# Shaping a minibinder against a DUF4304 protein

We begin with an 80-residue helical minibinder that lays its second helix across a sheet and the neighboring loops of its target, a DUF4304 domain-containing protein from the Bacteroidota/Chlorobiota group.

Here is the target: MDNKEFKVLFGIIAKENSFERAFGGWFKESPECIAVLDLQKSNYGNYYQLMFKVYVQGMFGNVYIKSKTLLKNTGSVFRGEPPEYKDVFDLDVPIDDEKRKQKLESLFTGFIVPFTDEALTREGIKGLAQKEAVYLLPAVKEQLELLST

And here is our starting design: SNKEKKDLLDQLKGLQKFLLEQGTKYQKDEEIQELASSAYKFAREVISELEKGKDLEEIKKDLAELLKRKKKIKKEIKSR

Predicted structure:
């Protein structure tokens, strides 16, 4: 599977899982948050790294909209793909194309969708932090508390 | 060595933490935010290369470049 084929496959699966393609990334929105999937091509090898970015409305006095800026920035809440899925994103790892597809589908249904759906609310983000699925920077934790009052 | 690899990994992860903290603190400063975000992506790529077994001397060169970017971010913050 080459780079074009992988990006097409990723996009198909993302759309099937209710992500909207915009500005070179994939978005989900709620009244409280915007979640972004940023698929970053390595400059050093034939692999990608997935970045999950969540922007919380009102955090640091900001109103967020879908934009290229949300892809450029790291987000207030973020993480990478689980380590056991790194091979899916590495096109030099000898995985059969059908098995790569199946593992990417499993990543979406088993992790990406549950994680991003929980991350679309401020309370969900607190729950993710409590179970150590994300790390909250001290400033982000403070802002979440301010927004809860 | 495994010890050297661990030391490099620890430095890279510490650098990522710094970059995220600056990017968050200076979120409304487009230049600081772009510098921090770009350096964070670079550090993440270097960590991936280190984990894949890339030559440690090459990793040290990448780390040196990242440390230059950290210096630039600190300088830009100081000029604010």
């Amino acid at each position: 599977m080459d780079n074009k084929e992988f990006k097409v496959l990723f996009g198909i699966i993302a759309k099937e899982n209710s992500f909207e393609r915009a500005f070179g990334g994939w978005f989900k929105e709620s009244p409280e948050c915007i979640a972004v999937l940023d698929l970053q091509k390595s400059n050093y090898g034939n692999y990608y790294q997935l970045m999950f970015k969540v922007y919380v409305q009102g955090m640091f006095g900001n109103v967020y909209i879908k934009s290229k800026t949300l892809l450029k920035n790291t987000g207030s809440v973020f993480r990478g793909e689980p380590p056991e899925y790194k091979d899916v994103f590495d096109l030099d790892v000898p995985i059969d194309d059908e098995k790569r597809k199946q593992k990417l589908e499993s990543l979406f249904t088993g992790f990406i969708v549950p994680f991003t759906d929980e991350a679309l609310t401020r309370e969900g983000i607190k729950g993710l932090a409590q179970k150590e699925a994300v790390y909250l920077l001290p400033a982000v934790k403070e802002q979440l508390e301010l927004l809860s009052t | 060595s495994n010890k050297e690899k661990k030391d490099l990994l620890d430095q890279l992860k510490g650098l990522q933490k710094f970059l995220l903290e600056q990017g968050t603190k200076y979120q409304k400063d487009e230049e600081i935010q772009e510098l921090a975000s770009s350096a964070y992506k670079f550090a993440r790529e270097v960590i991936s290369e280190l984990e894949k077994g890339k030559d440690l001397e090459e990793i040290k060169k990448d780390l040196a470049e990242l440390l230059k970017r950290k210096k630039k971010i600190k300088k830009e913050i100081k000029s604010r």

At one end of the interface, binder L20 and T24 meet a hydrophobic patch formed by target F60, F78 and L137. Nearby, binder Q27 hydrogen-bonds to target N62 and Y64, and binder E34 pairs with target K72. In the middle, binder Y40 and R44 lie over the sheet. At the far end, binder E45, E49 and K52 meet the loop carrying target Y44 and Y47.

Every structure and every effect on binding here is computed, not measured. Each step makes substitutions in the best design so far, which we call the template.

## 1. L20F, E45Y and K52M

Together, L20F, E45Y and K52M are predicted to destabilize the complex severely. The binder can no longer be placed reliably, so we have only the old contacts to consider. Larger rings may crowd the sites of binder L20 and E45, and methionine cannot keep binder K52's salt bridge to target D90. We keep the starting design.

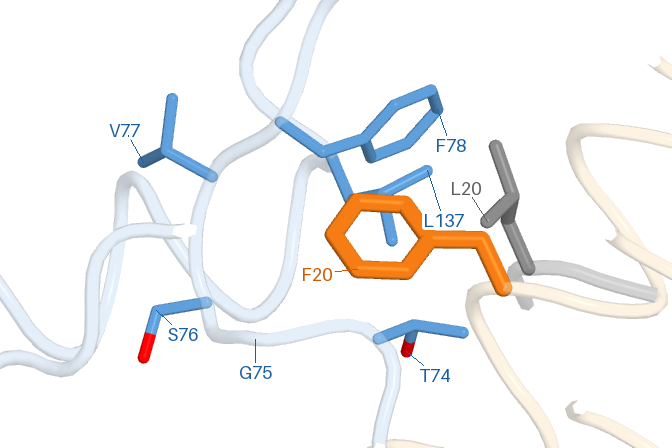
Binder L20F near target T74, F78 and L137, with the old side chain gray, the new one orange and target residues blue. Only one of the repeated predictions is pictured each time, with dashes for its possible hydrogen bonds; a bond that most other predictions lack is treated as absent in the text.

## 2. E45N

On its own, E45N leaves predicted stability about the same. Asparagine keeps the hydrogen bond to the backbone of target N43 and the contact with target Y44, while trading contact with target S42 for a hydrogen bond to target Q49. A negative charge seems dispensable here. The template is unchanged.

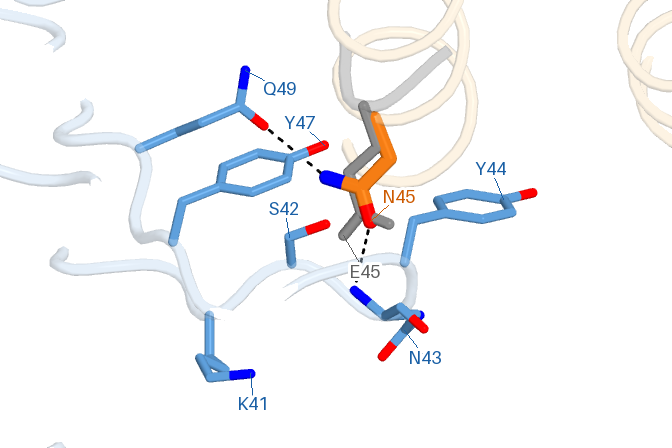
Binder E45N beside target S42, N43, Y44 and Q49.

## 3. E34D and V46L

The pair E34D and V46L is favored by the calculation. The shorter acid retains the salt bridge to target K72 and also rests against that lysine. Leucine reaches target Y44, where valine had no consistent partner. Either could supply the gain, and both enter the template.

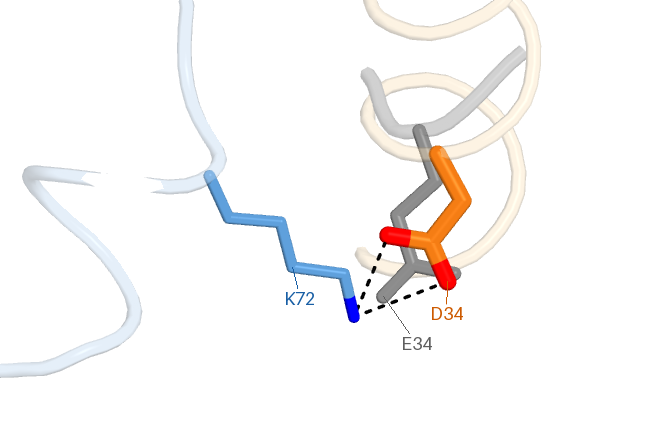
Binder E34D beside target K72.

## 4. E49L and K52L

With E49L and K52L, the design is strongly disfavored by the calculation. Binder L49 still touches target Y44 but cannot make glutamate's hydrogen bond to target Y47. Binder L52 loses both target Y47 and the salt bridge to target D90. Although binder E45 picks up a bond to target Y47, this edge appears to need its long polar partners. We keep neither leucine.

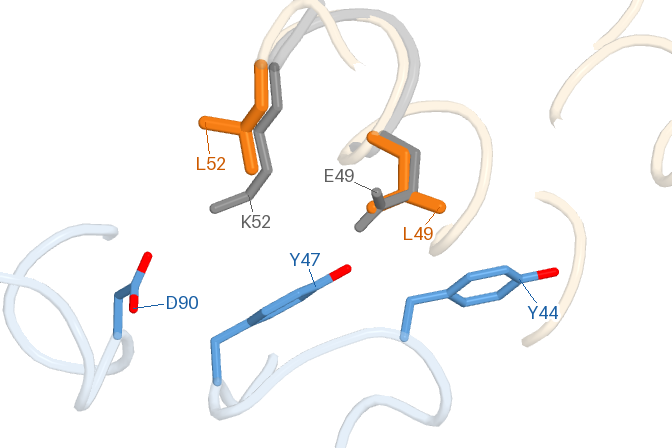
Binder E49L and K52L with target Y44, Y47 and D90.

## 5. Q27H and E30Y

Next come Q27H and E30Y, which are predicted to destabilize the complex. Histidine stays against target F60 but drops glutamine's hydrogen bonds to target N62 and Y64. Binder position 30 merely goes from grazing target K72 to grazing target T69, so the lost bonds are the likelier cause. The template stands.

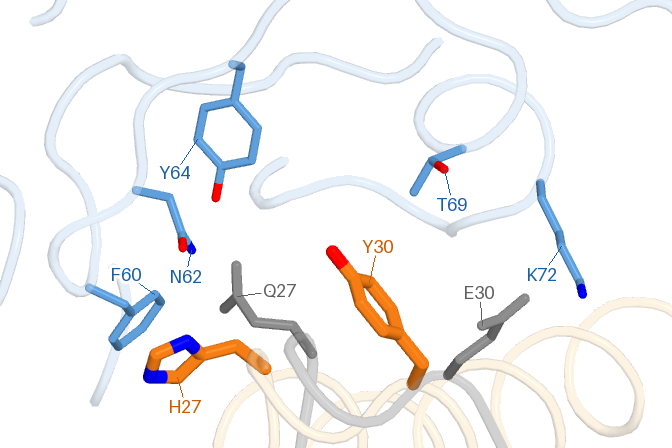
Binder Q27H and E30Y among target F60, N62, Y64, T69 and K72.

## 6. E45Q

The single substitution E45Q is predicted to stabilize the complex, and we carry it forward. Like glutamate, glutamine sits against target S42 and Y44 and bonds to the backbone of target N43. A hydrogen bond to target S42 actually disappears, as does binder L46's contact with target Y44. The contacts do not explain this gain.

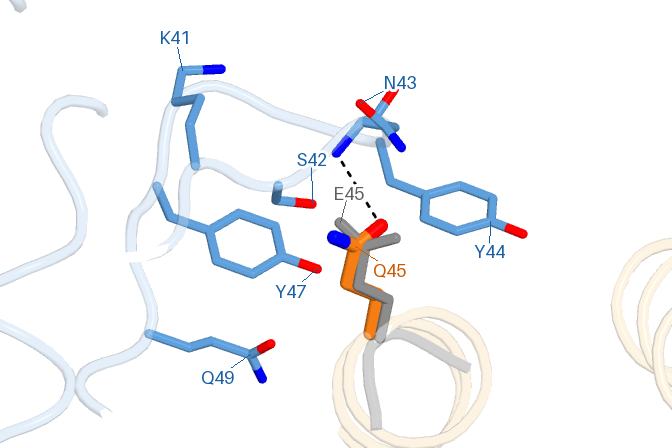
Binder E45Q alongside target S42, N43 and Y44.

## 7. Y40F

Removing a hydroxyl with Y40F makes little difference to the calculation. The ring, previously against target M51, now also meets target T74 and F78. Meanwhile, salt bridges from binder R44 to target E81 and from binder E51 to target K86 are lost, perhaps offsetting the added packing. The template keeps its tyrosine.

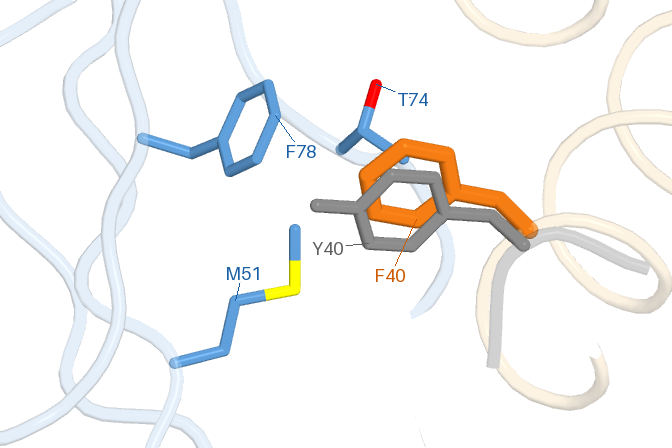
Binder Y40F with target M51, T74 and F78.

## 8. Q27F and S37N

Combining Q27F with S37N is disfavored by the calculation. Phenylalanine touches a broad surface, including target Y55, Y64 and L70, but gives up the hydrogen bonds to target N62 and Y64. Asparagine preserves serine's bond to the backbone of target K72 and adds packing around it. More contact apparently does not repay the loss of well-matched polar groups, and we leave both behind.

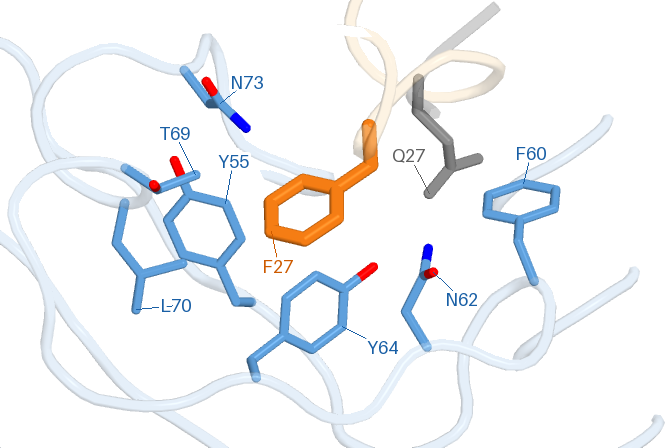
Binder Q27F among target Y55, F60, N62, Y64 and L70.

## 9. Q45H and D62Y

For Q45H and D62Y, the prediction is a large destabilization, with no trustworthy bound arrangement. In the template, binder Q45 bonds to the backbone of target N43, while binder D62, on the third helix, bonds to target Y44. Rings may fit poorly around this loop, echoing step 1, though neither step isolates binder position 45. We discard the pair.

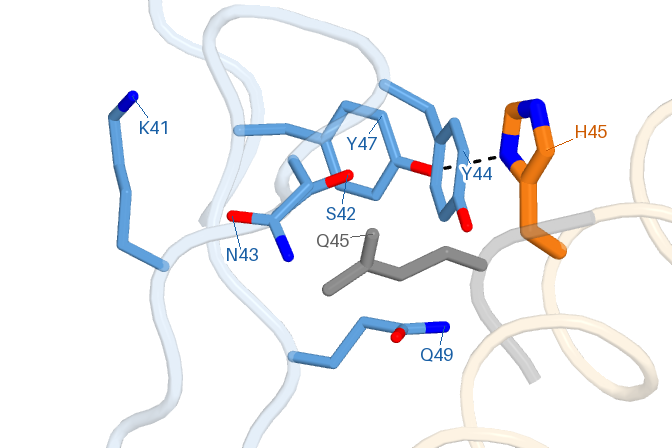
Binder Q45H near target S42, N43, Y44 and Q49.

## 10. T24V, K28N and S48T

Now take T24V, K28N and S48T: the calculation favors them. On the first helix, valine replaces threonine's hydroxyl with a methyl, keeping target F60 and L137 and adding target V140, which suits a hydrophobic patch. In the binder's loop, asparagine hydrogen-bonds to target N62, which lysine only brushed. Binder T48 stays against target Y47 and gains a bond to target Q49, as the backbone of binder R44 loses its own. We cannot divide the credit, and all three join the template.

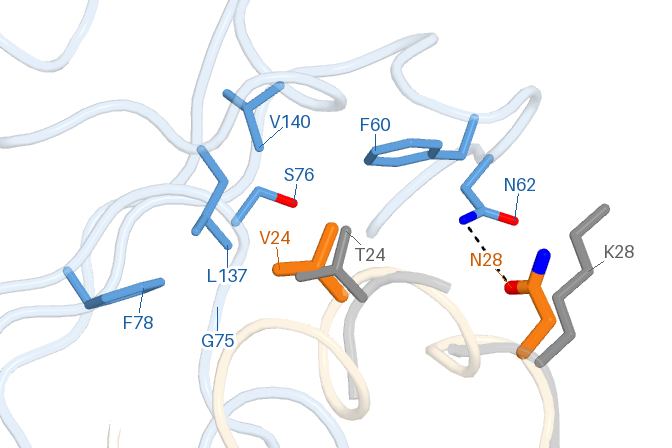
Binder T24V and K28N with target F60, N62, L137 and V140.

## 11. F18W, Q33S and R44N

After F18W, Q33S and R44N, predicted stability is essentially unchanged. Binder position 18 has no lasting target contact with either ring, and serine largely withdraws from target N73. Binder N44 exchanges arginine's links to target E81 and the backbone of target L50 for hydrogen bonds to target Q49, possibly an even trade. The template stays as it is.

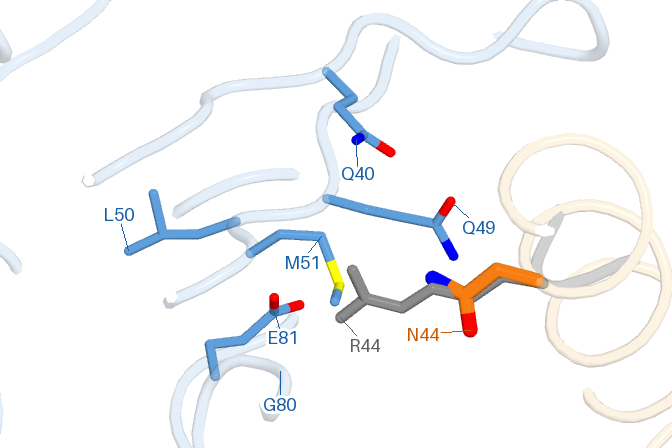
Binder R44N beside target Q49, L50 and E81.

## 12. L20M, V24E and Q27W

The calculation strongly disfavors L20M, V24E and Q27W together. Methionine keeps target F78 but loses target T74. Glutamate bonds to the backbone of target V140, yet leaves target F60 and brings charge to a hydrophobic patch. Tryptophan loses the hydrogen bonds to target N62 and Y64. Binder N28's hydrogen bond and binder D34's salt bridge go too, suggesting that this whole end is disturbed. Nothing is carried forward.

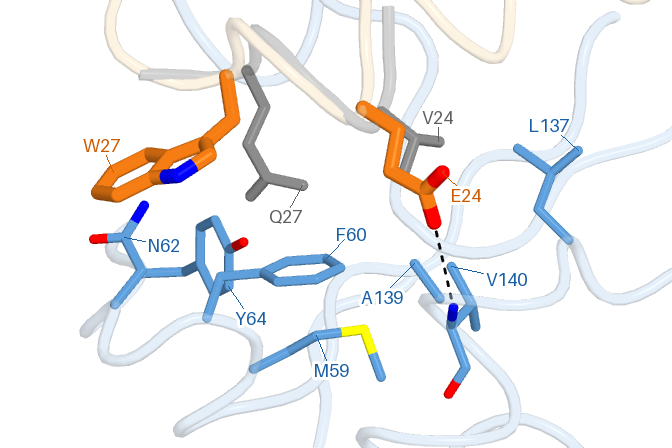
Binder V24E and Q27W among target F60, N62, Y64, L137 and V140.

## 13. Q33S, Y40F and Q45D

Made together, Q33S, Y40F and Q45D are predicted to stabilize the complex. Aspartate retains glutamine's loop contacts and adds hydrogen bonds to target Q40 and Q49, whose amides can donate to its carboxylate. The ring at binder position 40 shifts from target M51 to target T74 and F78, while serine only skims target N73. Elsewhere, binder L20 and E21 gain contact with target L137, and binder R44 loses its salt bridge.

Aspartate is a tempting explanation, since the other substitutions appeared in neutral steps, but it is not tested alone. All three enter the template.

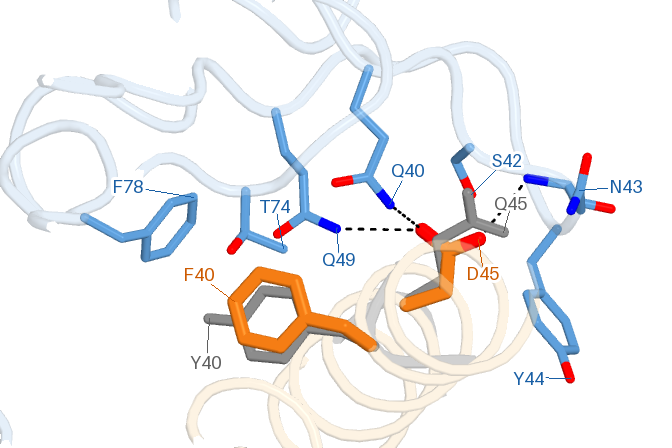
Binder Q45D and Y40F with target Q40, N43, Q49, T74 and F78.

## 14. E30K and S33T

Introducing E30K and S33T is predicted to destabilize the complex greatly. In this template, binder E30 and D34 both form salt bridges to target K72. The new lysine puts positive charge beside positive charge, and both bridges vanish. Threonine, like serine, hardly reaches target N73, so repulsion is the more plausible cause. We keep the template.

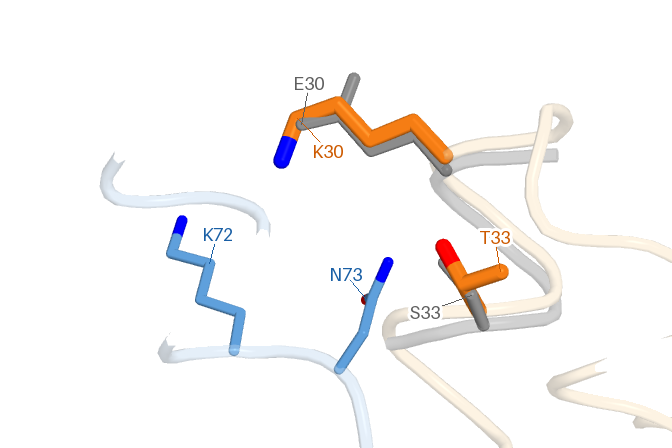
Binder E30K and S33T beside target K72 and N73.

## 15. F40H and R44N

The substitutions F40H and R44N are heavily disfavored by the calculation, which finds no dependable placement for the binder. In the template, binder F40 and R44 together cover target M51, T74 and F78. Since R44N was tolerated in step 11, we might suspect the more polar histidine, or the loss of both side chains at once, although the template has also changed. Neither is retained.

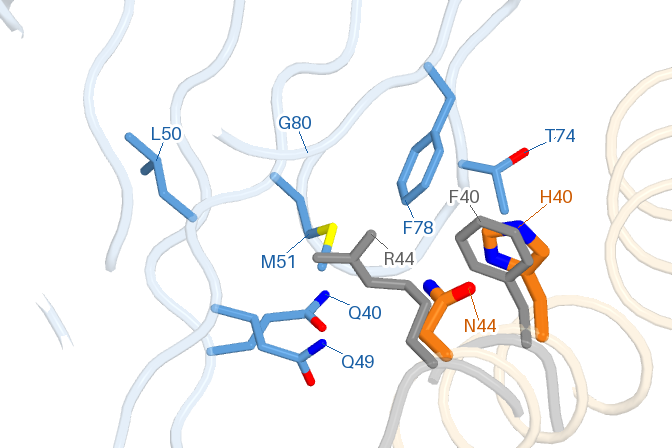
Binder R44N and F40H near target Q40, L50, M51, T74 and F78.

## 16. E21M and D34E

With E21M and D34E, we get a large predicted destabilization. Methionine keeps target L137 and adds target A139, but the longer acid loses target K72. Binder K41 and R44 also lose hydrogen bonds to target Q40. Binder E34 did reach target K72 in the starting design, so length alone is an incomplete explanation. The template holds.

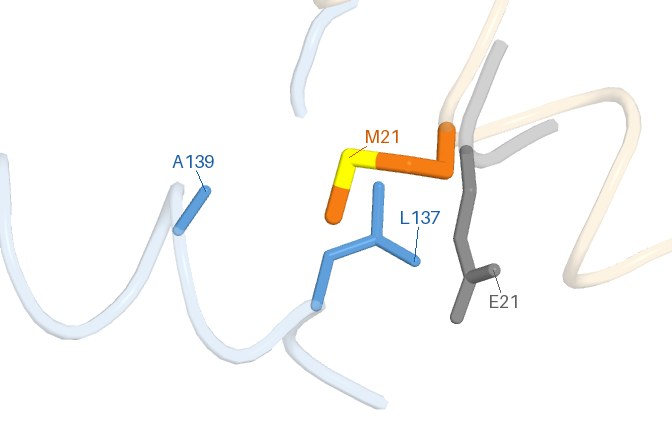
Binder E21M beside target L137 and A139.

## 17. K17R and D34N

Pairing K17R with D34N is disfavored by the calculation. On the first helix, arginine settles against target Y135, which lysine scarcely reached. Asparagine has aspartate's size without its charge, and the salt bridge to target K72 fades to a glancing contact. That loss, along with lost hydrogen bonds to target Q40, probably outweighs the new packing. We adopt neither.

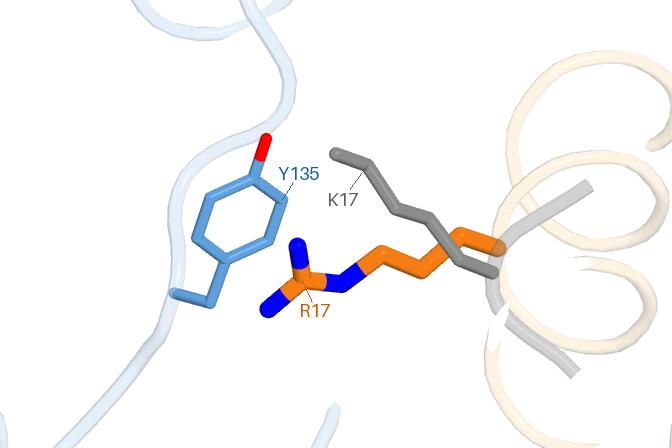
Binder K17R beside target Y135.

## 18. R44W

By itself, R44W is predicted to destabilize the complex. Tryptophan spreads over the sheet, touching target Q49, L50, M51, F78 and G80, but lacks arginine's hydrogen bonds to target Q40 and the backbone of target L50. Binder K41 and D45 also lose their bonds to target Q40, and D45 its bond to target Q49. The bulky ring seems to disrupt a shared polar network, and arginine stays.

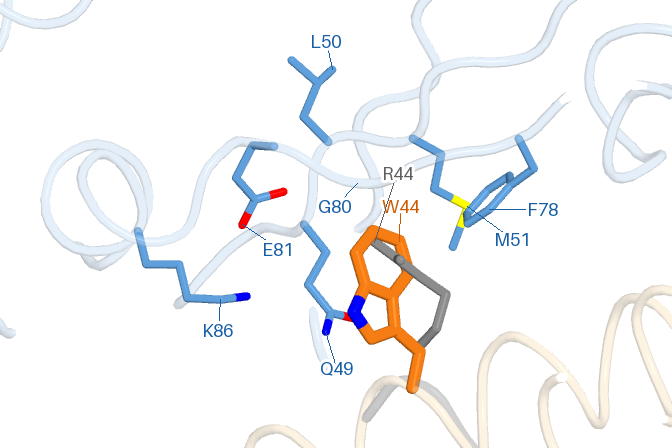
Binder R44W over target Q49, L50, M51, F78 and G80.

## What this target wants from a binder

Our best design is the template from step 13, which the calculation favors by a wide margin over the start. It carries T24V, K28N, Q33S, E34D, Y40F, E45D, V46L and S48T.

Here is its sequence: SNKEKKDLLDQLKGLQKFLLEQGVKYQNDEEISDLASSAFKFARDLITELEKGKDLEEIKKDLAELLKRKKKIKKEIKSR

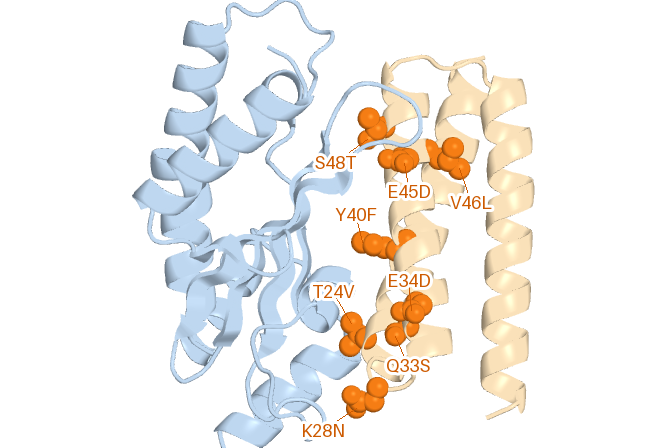
The whole final complex, with the target pale blue, the binder pale orange and side chains that differ from the start as orange spheres.

At the center, the predictions favor a polar network, with binder K41, R44, D45 and T48 bonding to target Q40, Q49 and nearby backbone. Binder position 45 accepts acids and amides, with aspartate in the best design. Position 44 does better with arginine than with tryptophan.

On the hydrophobic patch around target F60, F78 and L137, the favored binder offers L20, V24 and an aromatic ring at position 40, where phenylalanine and tyrosine fare similarly. Beside it, the predictions favor amides at binder positions 27 and 28 for target N62 and Y64, and the acids E30 and D34 on the binder for target K72. At the other end, they favor keeping binder E49, K52 and D62 as polar partners for target Y47, D90 and Y44, respectively.

The designs they disfavor put rings at binder positions 27 or 45, bring charge or polarity to positions 24 or 40, remove negative charge near target K72, or replace binder E49 and K52 with leucine. Most of that evidence comes from combined substitutions, so each individual preference is an inference. Across these steps, the predictions tend to favor added packing when the surrounding polar network is largely preserved.